Client: What stands out at this site?

Consultant: A strand phenylalanine of the target, a DUF2283 domain-containing protein from a Candidatus Pacearchaeota archaeon, which meets both framework and CDR3 of the starting nanobody. Nothing here is measured; every structure and effect is a prediction.

Client: The target sequence is: MNKYIRFDFEYDGISDVLSIFDFNKPIKESIEFNEYLNIDLGKNGEIVGLEIFDVSKFLSVLNNDVDKNFFKKLKKVELVQADYRNNWFIAIILYSEDKQIYQQLPPIQKNRYVSPLIEYSSYNN

The starting nanobody is: QVQLVESGGRLVQTGGSLRLSCAASGDISSIGQMGWFRQAPGKEREFVAAIDWSNGSTYYADSVAGRFTISRDNAKNTVALQMNSLKPEDTAIYYCAAFANTRENPLKPYWGQGTQVTVSS

Numbering is sequential along each chain, and substitutions are always the nanobody's. In CDR3, Asn105 only grazes target Met1. Is predicted binding up, down or flat after p.Asn105Asp?

Consultant: Up. Asp105 rests against target Asn2 and hydrogen-bonds to it, although binder Arg103 loses its salt bridge to target Glu78. A carboxylate probably makes a better acceptor for that amide. This design becomes the incumbent.

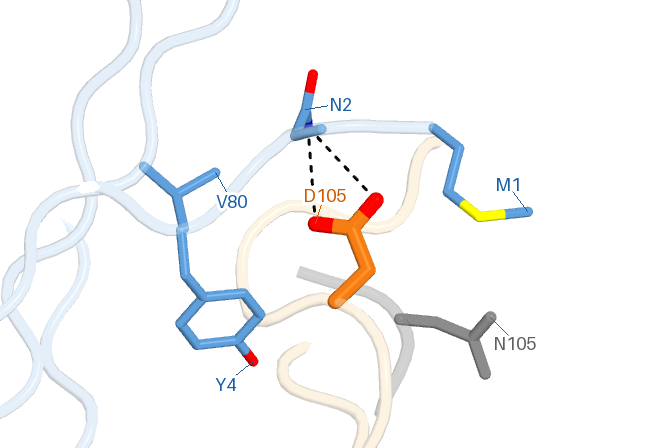
The p.Asn105Asp substitution beside target Met1, Asn2 and Tyr4, with the old side chain gray, the new one orange and target residues blue. Dashes in these pictures mark polar contacts in a single prediction; some don't hold up in repeat predictions, and the text doesn't count them.

Client: Gln33 in CDR1 hydrogen-bonds to target Gln104 and the Leu105 backbone. Evaluate p.Gln33Ala: better, worse or equivalent in prediction?

Consultant: A much worse predicted binder, with no reliable placement on the target. A methyl group presumably leaves too much space unfilled.

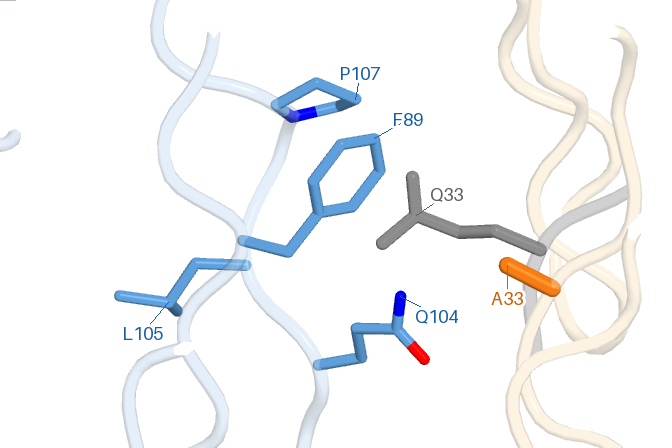
Position 33 in p.Gln33Ala, with target Phe89, Gln104, Leu105 and Pro107.

Client: Characterise the predicted effect of p.Asp105Ala, at the residue bonded to target Asn2.

Consultant: Strongly unfavourable: no convincing complex emerges. Alanine's side chain cannot hydrogen-bond, so a polar group here seems to secure the interface or the loop's shape.

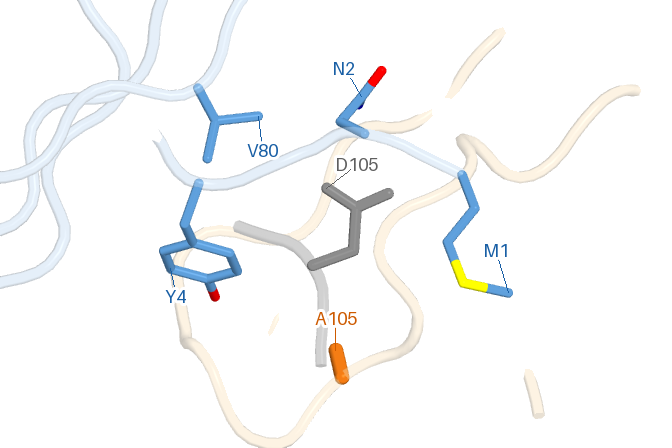
The p.Asp105Ala substitution near target Met1, Asn2 and Tyr4.

Client: Asp52 in CDR2 just brushes target Leu62. Up, down or flat after p.Asp52Tyr?

Consultant: Predicted binding is about flat, so the incumbent stays. Tyr52 lies against target Leu62 and Gln104, bonding to the latter's backbone. Meanwhile binder Glu46 loses its salt bridge to target Arg85, which may cancel the gain.

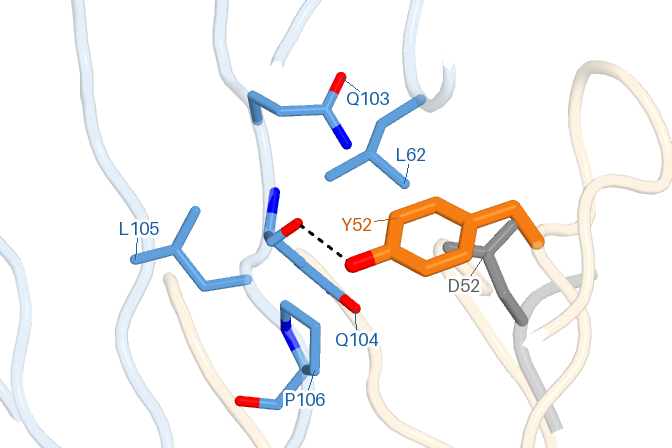
Position 52 in p.Asp52Tyr, with target Leu62, Gln104 and Pro106.

Client: Evaluate p.Gln33Leu+p.Asp52Tyr+p.Pro109Thr. Gln33 bonds to target Gln104 and Leu105, Asp52 skims target Leu62, and Pro109 in CDR3 skims target Tyr84.

Consultant: A better predicted binder, and the new incumbent. Leu33 keeps a backbone bond to target Gln104 and nestles against target Phe89 and Pro107. Tyr52 covers target Leu62, Gln104 and Pro106, bonding to the Gln104 and Leu105 backbone. Thr109 remains peripheral. Leucine plausibly supplies nonpolar contact while tyrosine takes over glutamine's bond to target Leu105, but no substitution can take sole credit.

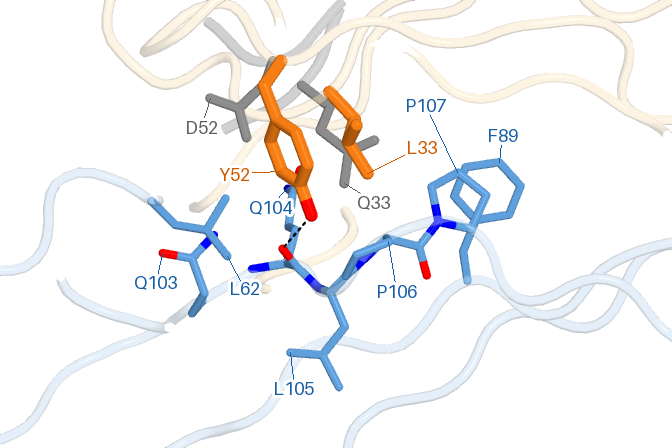
The p.Gln33Leu+p.Asp52Tyr substitutions among target Leu62, Phe89, Gln104, Leu105 and Pro107.

Client: Leu107 in CDR3 sits against target Val80, Gln81, Phe89, Ile90, Ala91 and Gln104. Characterise p.Leu107Trp.

Consultant: Unfavourable: predicted binding suffers. Trp107 keeps those neighbours and bonds to the backbone of target Val80 and Phe89, but binder Leu33 loses target Phe89 and Pro107. The bulky ring may disturb the adjoining fit.

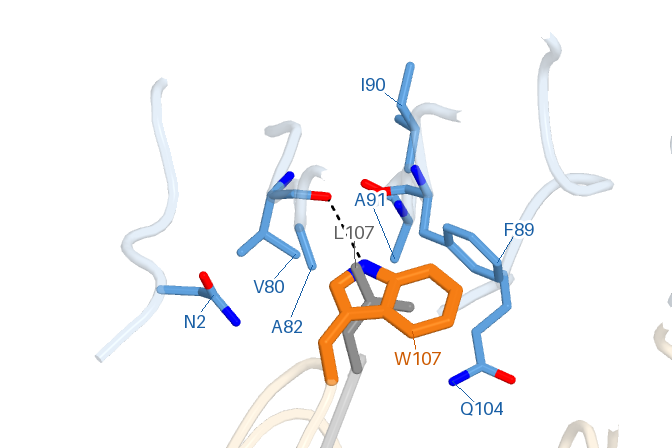
Position 107 in p.Leu107Trp, with target Val80, Phe89, Ile90 and Ala91.

Client: Asn55 in CDR2 hydrogen-bonds to the backbone of target Val61. Which way does p.Asn55Ser go?

Consultant: Down, by prediction. Serine keeps that bond, while binder Leu33 loses target Pro107 and binder Leu107 loses target Gln104. A shorter side chain might shift the binder, but the local contacts offer no explanation.

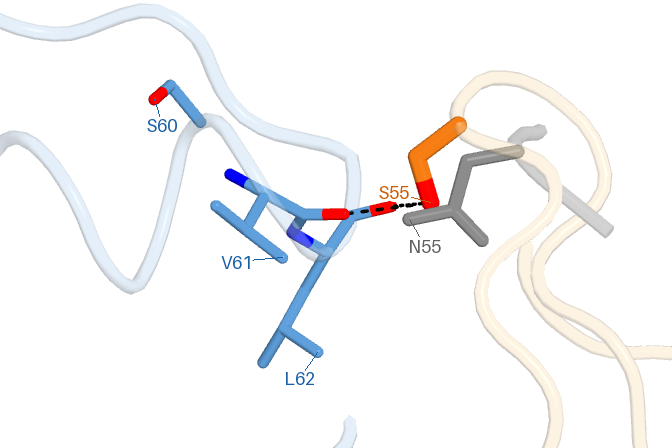
The p.Asn55Ser substitution beside target Ser60, Val61 and Leu62.

Client: Evaluate p.Tyr52Ile+p.Arg103Ile+p.Asp105Phe. Tyr52 spans target Leu62 and Gln104 to Pro106, Arg103 makes a backbone bond to target Tyr4, and Asp105 holds target Asn2.

Consultant: A worse predicted binder. Ile52 hardly reaches target Leu62. Ile103 keeps the backbone bond and adds target Ile93, Gln100 and Tyr102, while Phe105 leans on target Met1. The new nonpolar contacts apparently fail to repay the lost hydrogen bonds, though the blame cannot be divided.

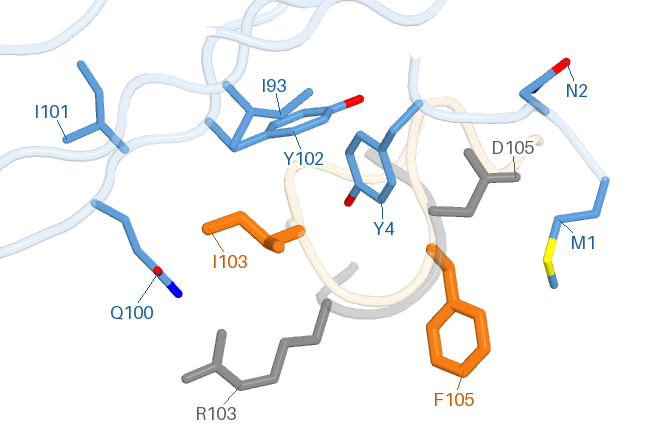
The p.Arg103Ile+p.Asp105Phe substitutions with target Met1, Asn2, Ile93 and Tyr102.

Client: Characterise p.Tyr52Val+p.Tyr59Met+p.Thr109Asn. Both CDR2 tyrosines touch target Pro106, Tyr59 also meets target Phe33 and Pro107, and Thr109 grazes target Tyr84.

Consultant: Strongly unfavourable in prediction, with no dependable binding arrangement. Aromatic rings stack well on prolines, so removing both is a plausible cause.

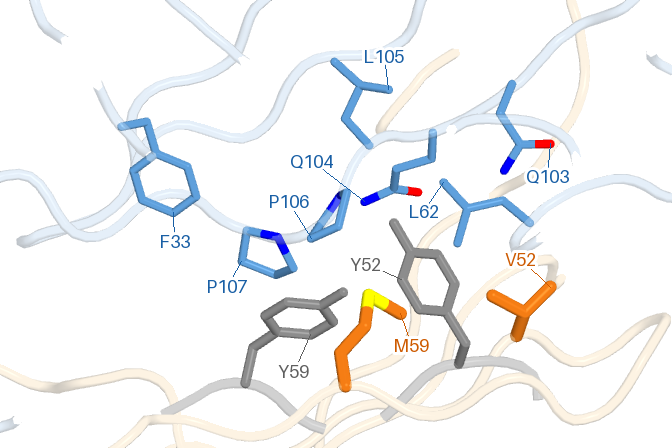
The p.Tyr52Val+p.Tyr59Met substitutions near target Phe33, Leu62, Pro106 and Pro107.

Client: Up, down or flat after p.Tyr52His+p.Ser54His+p.Leu107Arg? Tyr52 bonds to the target backbone, Ser54 brushes target Leu62 and Asn63, and Leu107 occupies the patch around target Phe89.

Consultant: Predicted binding is far down, and the binder finds no settled position. Putting a charge into that largely nonpolar patch is probably costly, although either histidine could contribute.

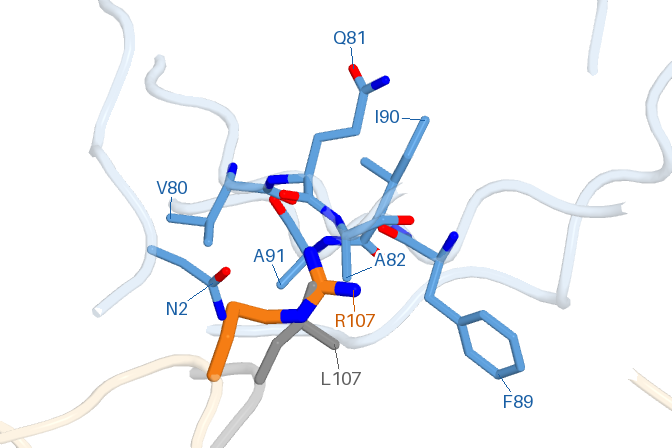
Position 107 in p.Leu107Arg, with target Val80, Phe89 and Ala91.

Client: Evaluate p.Tyr52Thr+p.Ser54Gly+p.Asn101Asp. Tyr52 and, faintly, Ser54 meet target Leu62, while Asn101 in CDR3 lies on target Tyr102 and bonds to its backbone.

Consultant: A far worse predicted binder, without a trustworthy complex. Threonine lacks tyrosine's reach, glycine may loosen the loop, and aspartate lacks asparagine's hydrogen-bond donor. Any of these could matter.

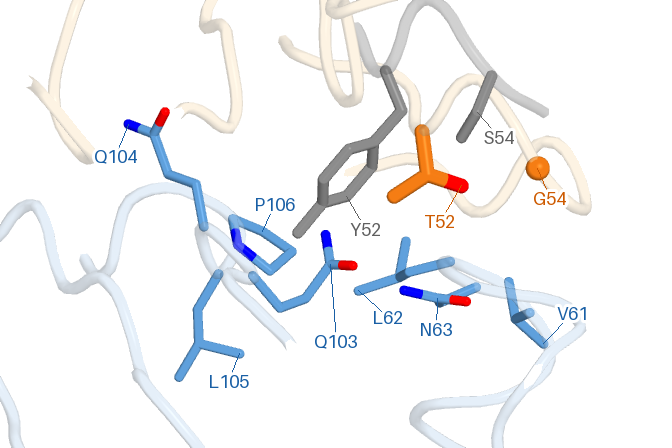
The p.Tyr52Thr+p.Ser54Gly substitutions beside target Leu62, Asn63 and Gln104.

Client: Characterise p.Asn101Thr+p.Arg103Lys+p.Asp105Glu. The old residues bond to target Tyr102, Tyr4 and Asn2, respectively.

Consultant: Unfavourable: expected binding falls. Thr101 still touches target Tyr102 but bonds to target Gln104 instead. Lys103 and Glu105 lose their bonds and only skim the surface. The charges are unchanged, which suggests that side-chain length and shape matter here.

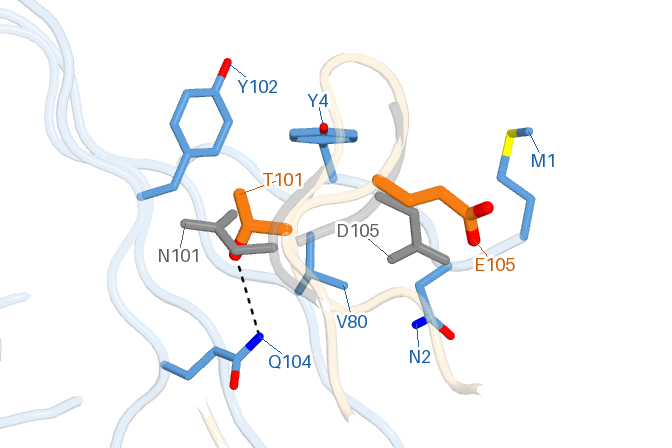
The p.Asn101Thr+p.Asp105Glu substitutions with target Asn2, Tyr4, Tyr102 and Gln104.

Client: Which way does p.Leu33Val+p.Ala50Met+p.Tyr52Val go? Leu33 meets target Phe89 and Pro107, Ala50 in CDR2 grazes that proline, and Tyr52 covers target Gln104 and Pro106.

Consultant: Far down in prediction, with no credible docking. The valines may fall short of the target, and methionine may crowd the proline, but their effects are not separable.

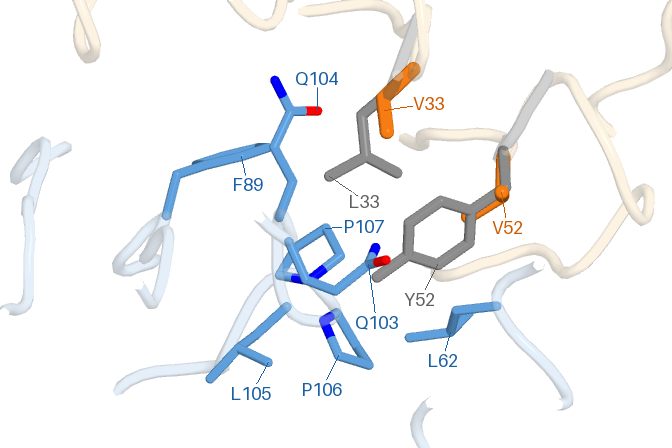
The p.Leu33Val+p.Tyr52Val substitutions near target Phe89, Gln104, Pro106 and Pro107.

Client: Evaluate p.Arg103Ile alone, at the residue whose backbone bonds to target Tyr4.

Consultant: A much worse predicted binder. Ile103 retains that bond and gains target Ile93, Gln100 and Tyr102, yet binder Leu33 loses target Phe89, Gln104 and Pro107. The local gain may pull the binder out of position. The contacts do not explain why the earlier combination containing this substitution suffers less.

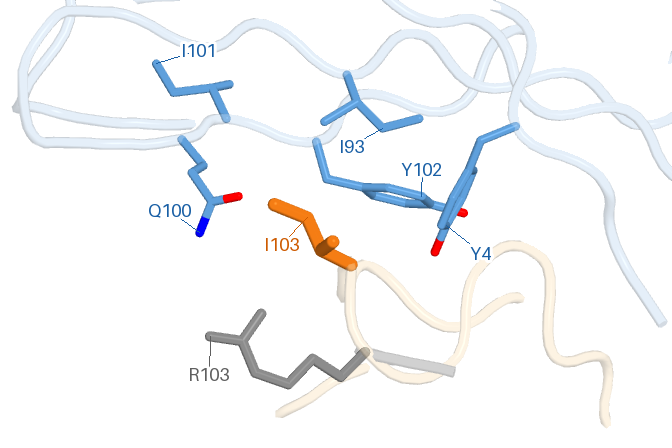
Position 103 in p.Arg103Ile, with target Tyr4, Ile93, Gln100 and Tyr102.

Client: Characterise p.Ser54Thr+p.Asn101Thr+p.Leu107Met. Ser54 brushes target Leu62 and Asn63, Asn101 bonds to target Tyr102, and Leu107 fills the patch at target Phe89.

Consultant: Strongly unfavourable for predicted binding. Thr54 stays marginal, and Thr101 again switches its bond to target Gln104. Met107 gains a backbone bond to target Asn2 but loses target Gln81 and Gln104. Binder Lys43 also approaches the like-charged target Arg85. A poorer CDR3 fit and repulsion may both contribute.

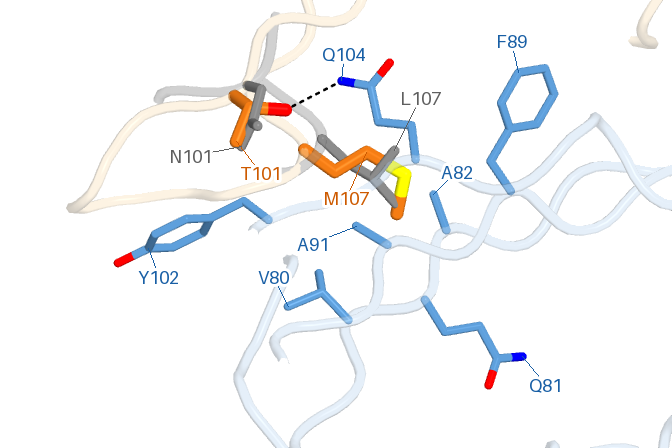
The p.Asn101Thr+p.Leu107Met substitutions among target Val80, Gln81, Phe89, Tyr102 and Gln104.

Client: Which design comes out best overall?

Consultant: The incumbent from round five, carrying p.Gln33Leu+p.Asp52Tyr+p.Asn105Asp+p.Pro109Thr. Its predicted binding is far better than the start's, with moderate confidence in the interface.

Its sequence is: QVQLVESGGRLVQTGGSLRLSCAASGDISSIGLMGWFRQAPGKEREFVAAIYWSNGSTYYADSVAGRFTISRDNAKNTVALQMNSLKPEDTAIYYCAAFANTREDPLKTYWGQGTQVTVSS

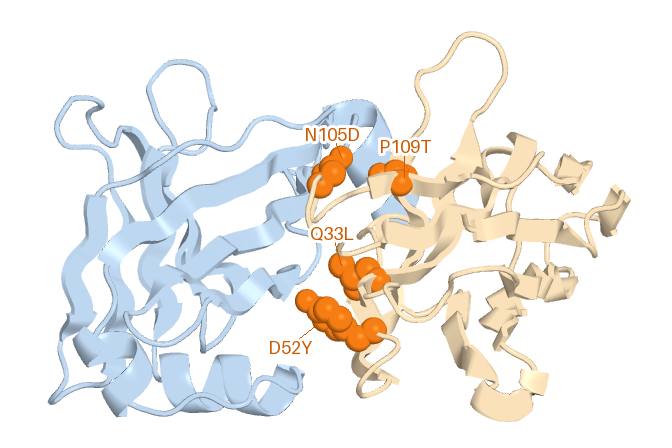
The whole final complex, with the target pale blue, the binder pale orange and side chains differing from the start as orange spheres.

Client: What does this target want from a binder?

Consultant: The predictions favour medium-sized nonpolar side chains around target Phe89, supplied by binder Leu107 and Leu33. They favour binder Tyr52 and Tyr59 near the target's prolines, although Tyr52 brings no gain while position 33 is glutamine. Along the edges, they favour short polar side chains: binder Asp105 at target Asn2, Asn55 at target Val61 and, less certainly, Asn101 at target Tyr102. Arginine remains the preferred residue at binder position 103.

In the framework, never varied here, binder Phe37, Phe47 and Trp111 cover the target's Tyr84 and Phe89 region, while binder Glu46 and Asp62 pair with target Arg85 and Arg112.

The predictions argue against alanine at binder positions 33 or 105, isoleucine at 103, tryptophan at 107 and probably a charge there too. Extra local contacts are a poor bargain when they loosen the fit around target Phe89 and Pro107.